The target is the endoribonuclease YbeY from Candidatus Falkowbacteria: MIEINNKTRSSINLSLVRRLTTKFLIKYRLHHQDISLVFVGDTVMRRLNKKWRNKDRVTDVLSFRDHDSAIRQPHYLGEIIIDYQQLKRQAKTGQGNLSRELIYILVHGLLHLVGYDDKTERQAKRMHSLGTKFINQLKI

The starting binder is a miniprotein of 67 residues: MSDKTDEEVDKEYEEIKELAKELSLSFSPRFLAKLAKKAKNPKLKKKLEELFEKYYRKYEEKKKKNQ

Predicted structure:
Amino acid sequence: MIEINNKTRSSINLSLVRRLTTKFLIKYRLHHQDISLVFVGDTVMRRLNKKWRNKDRVTDVLSFRDHDSAIRQPHYLGEIIIDYQQLKRQAKTGQGNLSRELIYILVHGLLHLVGYDDKTERQAKRMHSLGTKFINQLKI
Amino acid sequence: MSDKTDEEVDKEYEEIKELAKELSLSFSPRFLAKLAKKAKNPKLKKKLEELFEKYYRKYEEKKKKNQ
Repeated sequence: MIEINNKTRSSINLSLVRRLTTKFLIKYRLHHQDISLVFVGDTVMRRLNKKWRNKDRVTDVLSFRDHDSAIRQPHYLGEIIIDYQQLKRQAKTGQGNLSRELIYILVHGLLHLVGYDDKTERQAKRMHSLGTKFINQLKI
Repeated sequence: MSDKTDEEVDKEYEEIKELAKELSLSFSPRFLAKLAKKAKNPKLKKKLEELFEKYYRKYEEKKKKNQ
């Protein structure tokens, strides 16, 4: 099940988000997993990043994988939290439009959920390559 | 041992409580459980464990209805 929550005042193309996420999960054979996506603003993202990662700043996306420490929930992949205000700023400076930026950030978050990381340059290049390849194969 | 005053604990608890409202019902119990495990202050830990139980019950009720 894909749960999508828009906690912002912005109009977000949730149909695109659902279709993209569905295609990603099918490709990775995870369409039977539960996933949550939440769109927030700068204030909520900053507080989340501080409490979760000890970084008192905004970021464009946070991915929370299921860590089996306190809850036995089979079939839960995790939650992706996107700062839509930051996404708008990135779209303006990156020569991309907002829809393109949303697609790239969502795929990045999904790759984190399935276990990819970008802590090293080699990891970042691989993760970027996988994301670009997936996006280029889309017909949405 | 805790270094925090009761006022500081109450403020931190309210911040976490507000954040849990911004997260999904599927994830909020996981968020709270991790923070409760991490908490060093016994009062904060107990408060977070109580809030976790509340959200976990809501999550279980939602999951049961969706079956």

The site spans a target helix bearing Val44, Arg47, Leu48, Lys51 and Trp52, strands bearing Glu3, Phe64 and Glu79, and the stretch from Arg65 to Tyr76. At the start, the binder's first helix lies along that target helix, the following loop meets the strands, its second helix reaches Trp52 and Asp66, and its third rests on Ile71 and Gln73. All structures and binding effects described here come from computation rather than experiment. Each mutant is made from, and compared with, the working design, meaning the best so far.

The first mutant carries Tyr56Asn in the binder's third helix, and the modelled interface stays about the same. Tyrosine rests against the target's Ile71, whereas the smaller, polar asparagine only brushes the target's Gln73. A ring on a hydrophobic side chain can look valuable, but this contact seems to contribute little. The edit is not kept.

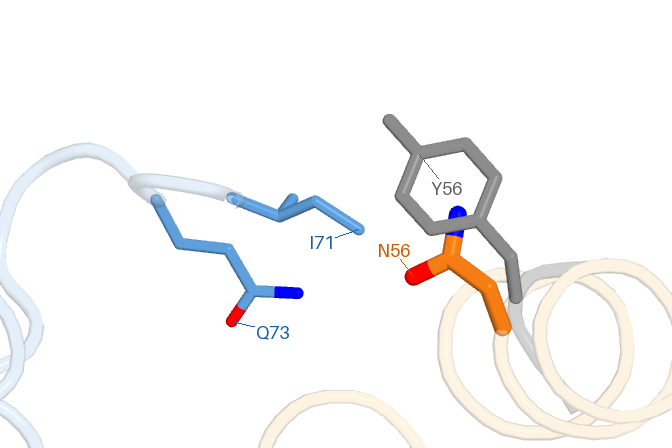
Tyr56Asn near the target's Ile71 and Gln73, with the old side chain in gray, the new one in orange and target residues in blue. The close-ups each come from a single predicted structure, whose polar contacts are dashed; some don't hold up in repeat predictions, and the text doesn't count them.

With Leu19Tyr, in the first helix, the modelled interface deteriorates. Leucine lies against the target's Arg47, Leu48 and Lys51, a reasonable setting because arginine and lysine have long nonpolar stems beneath their charges. The tyrosine mutant cannot be placed reliably on the target, so crowding by the larger ring is only a plausible explanation. Leucine stays.

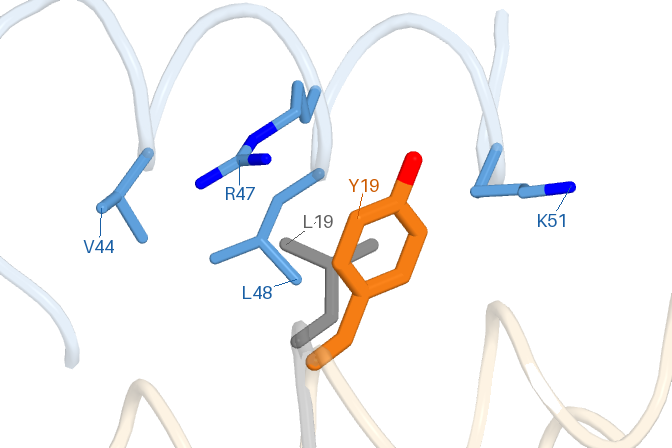
Leu19Tyr beside the target's Val44, Arg47, Leu48 and Lys51.

Phe31Met, in the second helix, leaves the modelled interface essentially unchanged. Phenylalanine touches the target's Leu48 and Trp52, and methionine retains the Trp52 contact. A flexible hydrophobic chain can apparently stand in for the ring, though with no advantage, so phenylalanine remains.

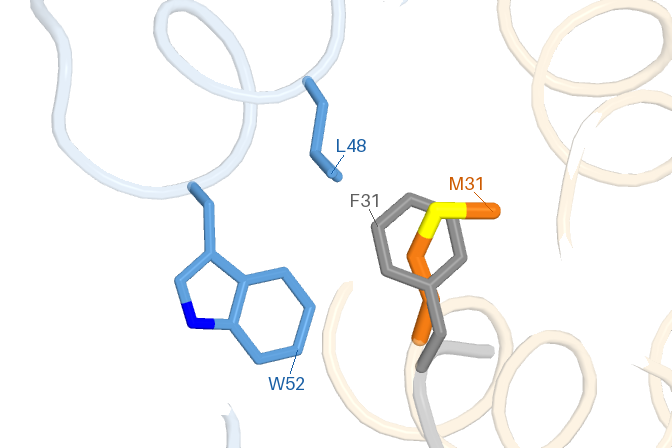
Phe31Met with the target's Leu48 and Trp52.

Pro29Glu changes the binder's loop, and the modelled interface holds level. Proline grazes the target's Ile71, while glutamate finds no lasting partner. Other contacts are traded: binder Phe27 gains the target's Leu48, for example, while binder Glu12 loses its salt bridge to the target's Lys51. The gains and losses may cancel, and the edit is set aside.

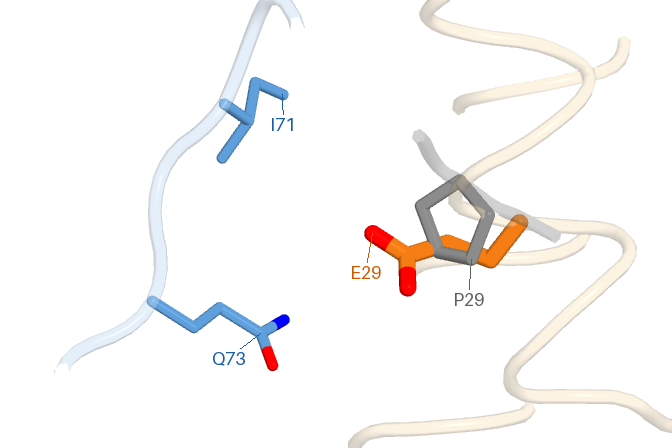
Pro29Glu near the target's Ile71 and Gln73.

Glu60Lys reverses a charge on the third helix and makes no appreciable difference to the modelled interface. Neither side chain has a persistent contact with the target, which probably explains why so large a chemical change passes unnoticed. The working design keeps glutamate.

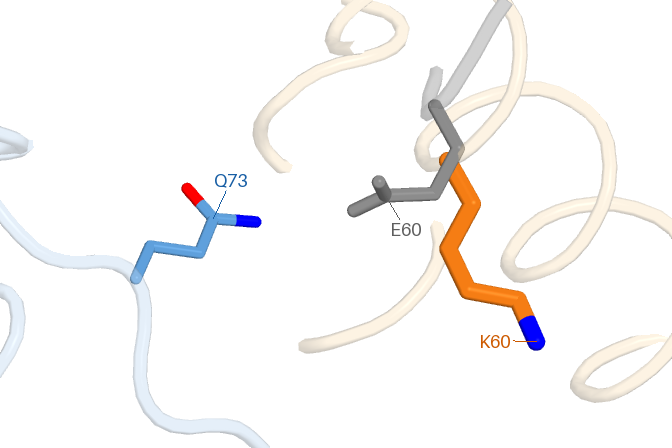
Glu60Lys shown with the target's Gln73.

Leu23Trp, at the end of the first helix, makes the modelled interface deteriorate sharply. Leucine sits against the target's Leu48, one aliphatic side chain on another. With tryptophan, no dependable binding arrangement emerges. Its double ring is probably too bulky for the available space, although there are no reliable new contacts to confirm that. The edit is dropped.

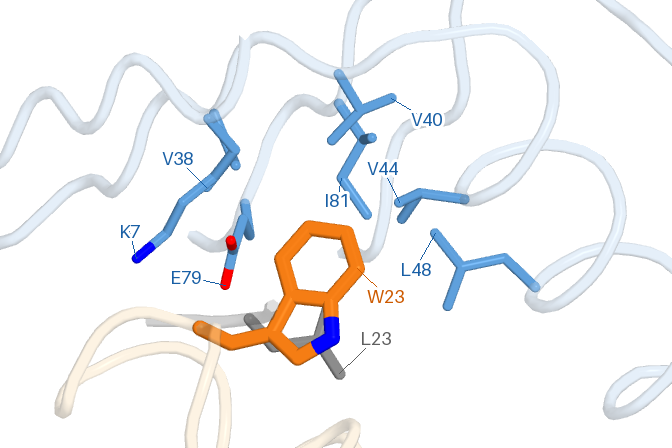
Leu23Trp among the target's Val38, Val44, Leu48, Glu79 and Ile81.

After Tyr59Ser, in the third helix, the modelled interface is much as before. Tyrosine both leans on the target's Gln73 and hydrogen-bonds to it, and the short serine does neither. Hydrogen bonds near a protein's surface are often worth little because water can replace them, which may be the case here. Tyrosine is retained.

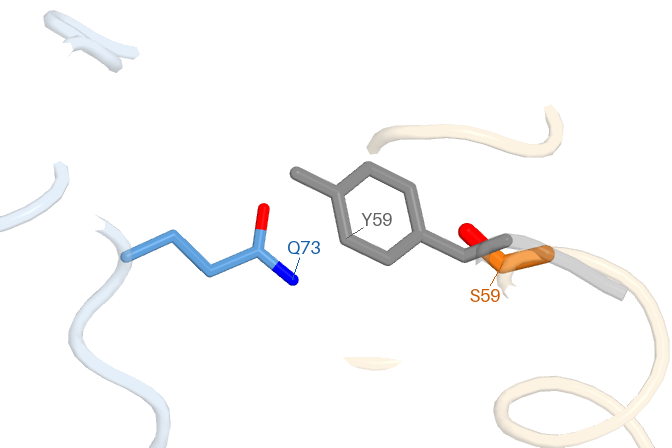
Tyr59Ser next to the target's Gln73.

The next mutant has Lys21Arg in the first helix, and the modelled interface is again comparable. Lysine just reaches the target's Lys7, and arginine preserves the positive charge without settling on any target residue. A contact appears elsewhere, between binder Asn66 and the target's Met1, but brings no evident benefit. The edit is not carried forward.

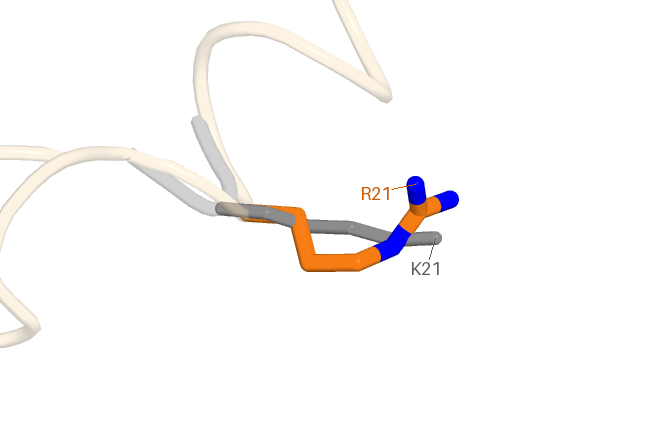
Lys21Arg, with no target residue close enough to be drawn.

Glu15Asp shortens an acidic side chain on the first helix, and the modelled interface holds steady. Glutamate forms a salt bridge with the target's Lys51. Aspartate keeps it and adds a salt bridge and a backbone hydrogen bond with the target's Arg47, while binder Lys63 pairs with the target's Asp34. The extra pairings may only repay the cost of taking charges out of water. Glutamate stays.

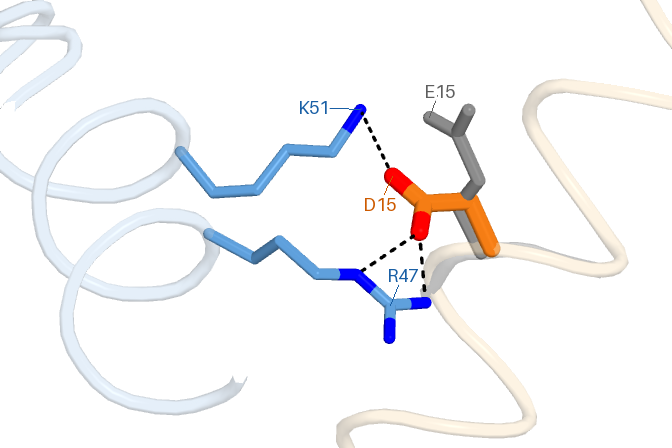
Glu15Asp facing the target's Arg47 and Lys51.

With Ser26Glu, in the loop, the modelled interface neither improves nor deteriorates noticeably. Serine hydrogen-bonds to the target's Glu3, whereas glutamate puts a like charge beside it. Both touch the target's Tyr76. Replacing a hydrogen bond with a repulsion would normally carry a cost, and the contacts do not explain its absence. Serine is kept.

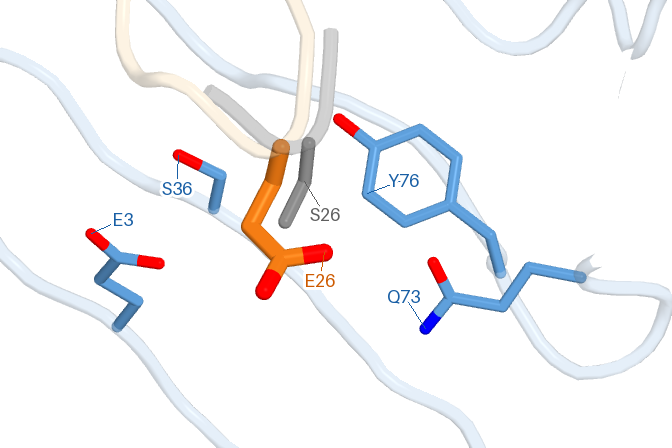
Ser26Glu with the target's Glu3, Ser36, Gln73 and Tyr76.

Asn66Thr, near the end of the third helix, has no clear effect on the modelled interface. Asparagine makes only glancing contact with the target's Met1, and threonine has no regular partner. This end of the binder appears peripheral, and the working design is still the starting sequence.

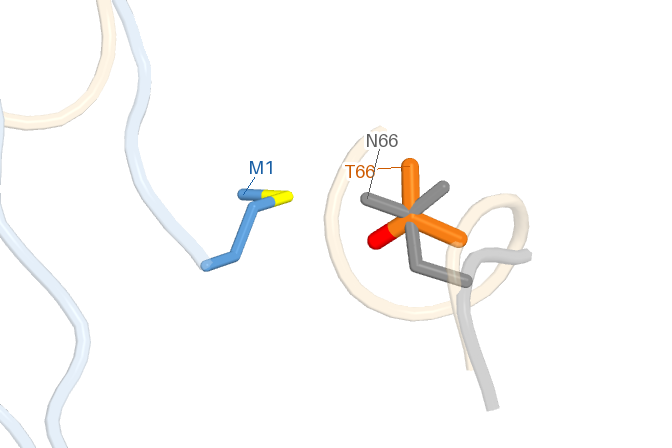
Asn66Thr near the target's Met1.

Phe27His exchanges one ring for another in the loop, and the modelled interface deteriorates. Phenylalanine nestles against the target's Trp52, Phe64 and Glu79. Histidine keeps Glu79 but otherwise lies on the target's Ser36, Leu37 and Val38, with a hydrogen bond to Ser36. That bond probably fails to compensate for the lost hydrophobic packing among aromatic rings, and the edit is rejected.

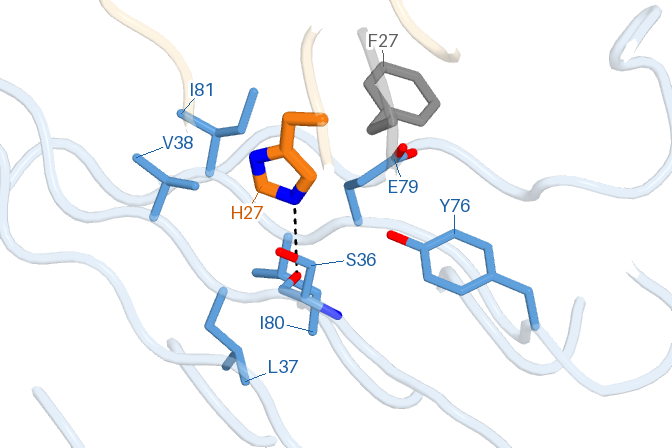
Phe27His beside the target's Ser36, Leu37, Val38 and Glu79.

Glu12Asp shortens an acidic side chain on the first helix, and the modelled interface improves greatly. Both residues form a salt bridge with the target's Lys51, so the contact changes lie elsewhere. Binder Phe27 gains the target's Leu48, binder Phe31 gains the target's Phe64, and binder Lys34 hydrogen-bonds to the backbone of the target's Arg65. Meanwhile, binder Ser24 loses its hydrogen bond to the target's Ser36, and binder Tyr59 stops resting on the target's Gln73.

A shorter link to the target's Lys51 may let the binder's aromatic residues settle more snugly, though the contacts do not fully explain the size of the gain. This mutant becomes the working design.

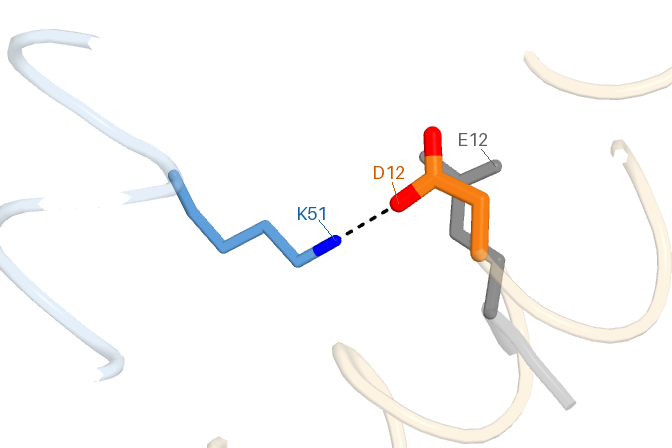
Glu12Asp facing the target's Lys51.

Ala33Gly, in the second helix, leaves the modelled interface about where it was. Alanine skims the target's Ala70, and glycine makes no sustained contact. The methyl group seems to matter little, even though glycine generally favors helices less. The working design keeps alanine, along with its new Asp12.

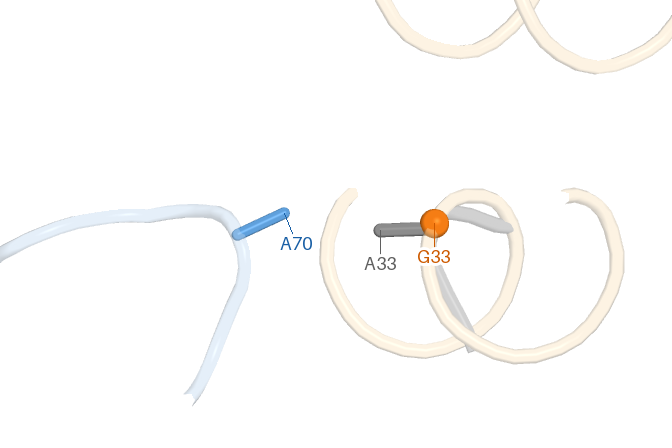
Ala33Gly near the target's Ala70.

With Leu23Ile, at the end of the first helix, the modelled interface improves. In the current working design, leucine only lightly touches the target's Lys7, Val44 and Leu48, whereas isoleucine sits against Leu48 and Ile81. The binder also shifts on the target. Its Leu25 now contacts the target's Glu3, its Ser26 makes a backbone hydrogen bond with that same residue, and its Phe27 leaves the target's Leu48, Phe64 and Glu79 and picks up Met1.

Isoleucine is the same size as leucine but branches closer to the backbone. Together with the tryptophan result, this suggests that the spot rewards shape rather than bulk. The edit joins Glu12Asp in the working design.

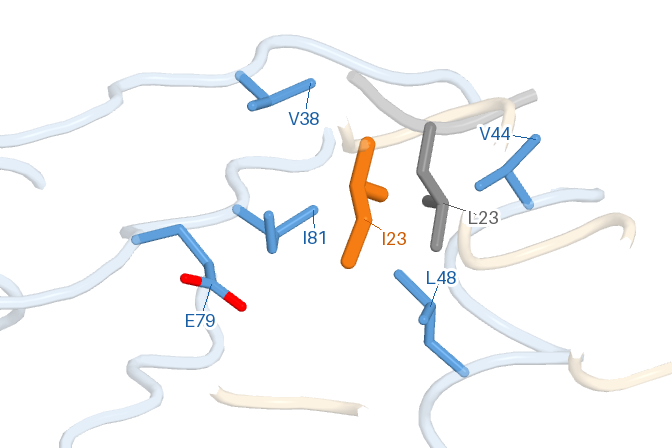
Leu23Ile among the target's Val38, Val44, Leu48, Glu79 and Ile81.

Ser28Met, in the loop, causes the modelled interface to deteriorate severely. Serine has a backbone hydrogen bond with the target's Gln73, while methionine has no stable target contact. The binder moves, losing the contact of its Ile23 with the target's Ile81 and the recently gained loop contacts with the target's Glu3. New hydrogen bonds from binder Ser24 to the target's Ser36 and Glu79 evidently do not compensate. A small residue may be needed for the loop to sit as it does, and serine stays.

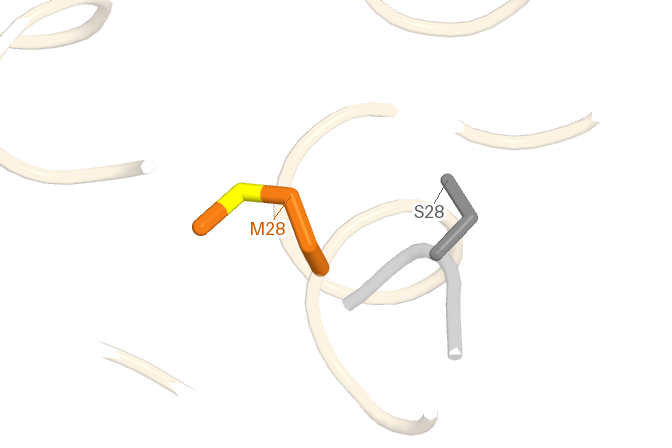
Ser28Met, with the old binder laid onto the new pose and no target residue near enough to be drawn.

Ser28Leu follows at the same position, and the modelled interface again deteriorates sharply. The hydrogen bond with the target's Gln73 disappears and the binder shifts. Its Phe27 returns to the target's Phe64 and Glu79, while its Ile23 and Leu25 lose the target's Ile81 and Glu3, respectively. Two larger hydrophobic residues thus behave alike, suggesting that even a backbone contact can depend on side-chain size or polarity. This edit is also discarded.

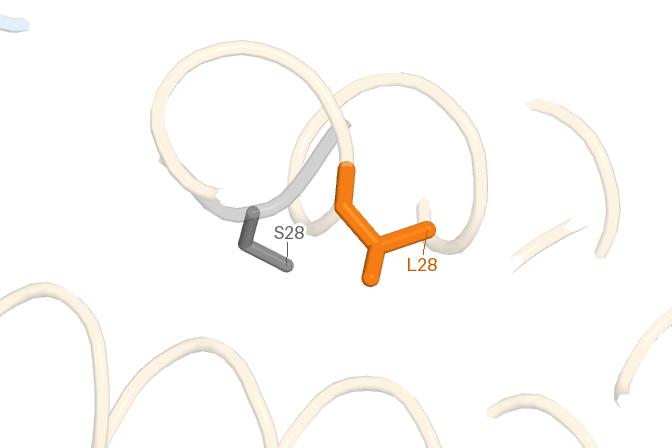
Ser28Leu, with the old binder overlaid on the new pose and no target residue within drawing range.

With Arg30Leu, in the second helix, the modelled interface deteriorates greatly. Arginine stretches along the target's Phe64, Arg65, Asp66 and Tyr76 and hydrogen-bonds to the backbone of Gln73 and Tyr76. Leucine retains much of the packing, as well as a backbone hydrogen bond with the target's Glu79, but its side chain cannot donate hydrogen bonds. Binder Ser28 and Ile23 also lose the target's Gln73 and Ile81, respectively, while other contacts form nearby. Arginine's polar tip probably anchors this region in a way that packing alone cannot, and it is retained.

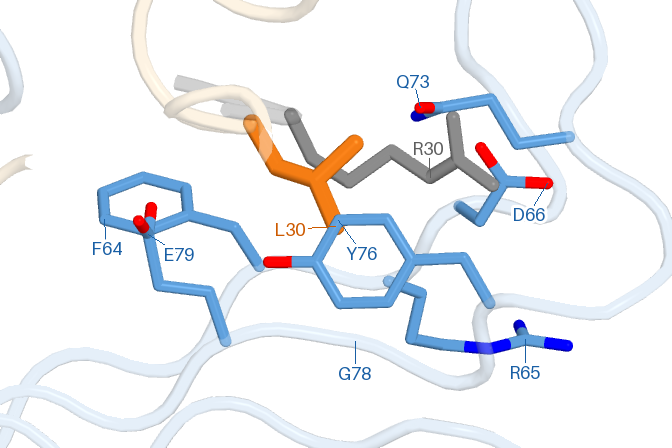
Arg30Leu with the target's Phe64, Arg65, Asp66, Gln73, Tyr76, Gly78 and Glu79.

The best design overall carries Glu12Asp and Leu23Ile, and its confidently modelled interface is greatly improved over the start: MSDKTDEEVDKDYEEIKELAKEISLSFSPRFLAKLAKKAKNPKLKKKLEELFEKYYRKYEEKKKKNQ

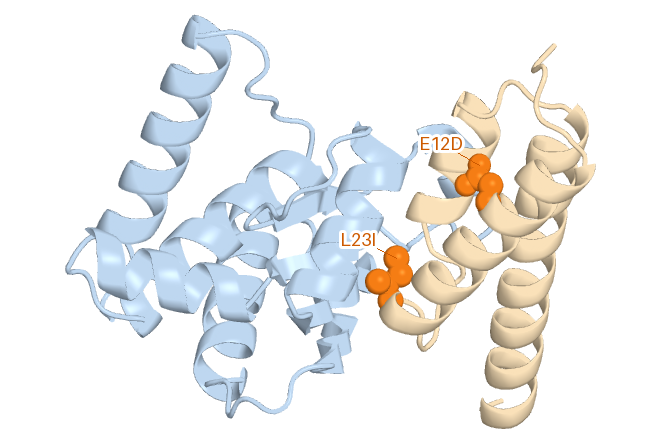
The whole final complex, with the target in pale blue, the binder in pale orange and the side chains from Glu12Asp and Leu23Ile as orange spheres.

The predictions favor a binder whose first helix offers acids to the target's Lys51 and compact hydrophobic residues to the surface around its Leu48. Aspartate is preferred at binder position 12, while either acid serves at 15 in the starting design. Leucine suits position 19, and isoleucine at 23 also reaches the target's Ile81. The larger aromatic residues tried at these two positions are best avoided.

In the binder's loop and second helix, the predictions favor a small serine at 28 and an arginine at 30 that can hydrogen-bond to the target's backbone at Gln73 and Tyr76. Hydrophobic replacements at either position are very costly. Phenylalanine is preferred to histidine at binder position 27, and position 31 accepts phenylalanine or methionine, although both comparisons precede the binder's shift. The edits at binder positions 21, 26, 29 and 33 and along the third helix change little, so the predicted interface appears to depend most on positions 12, 19, 23, 27, 28 and 30.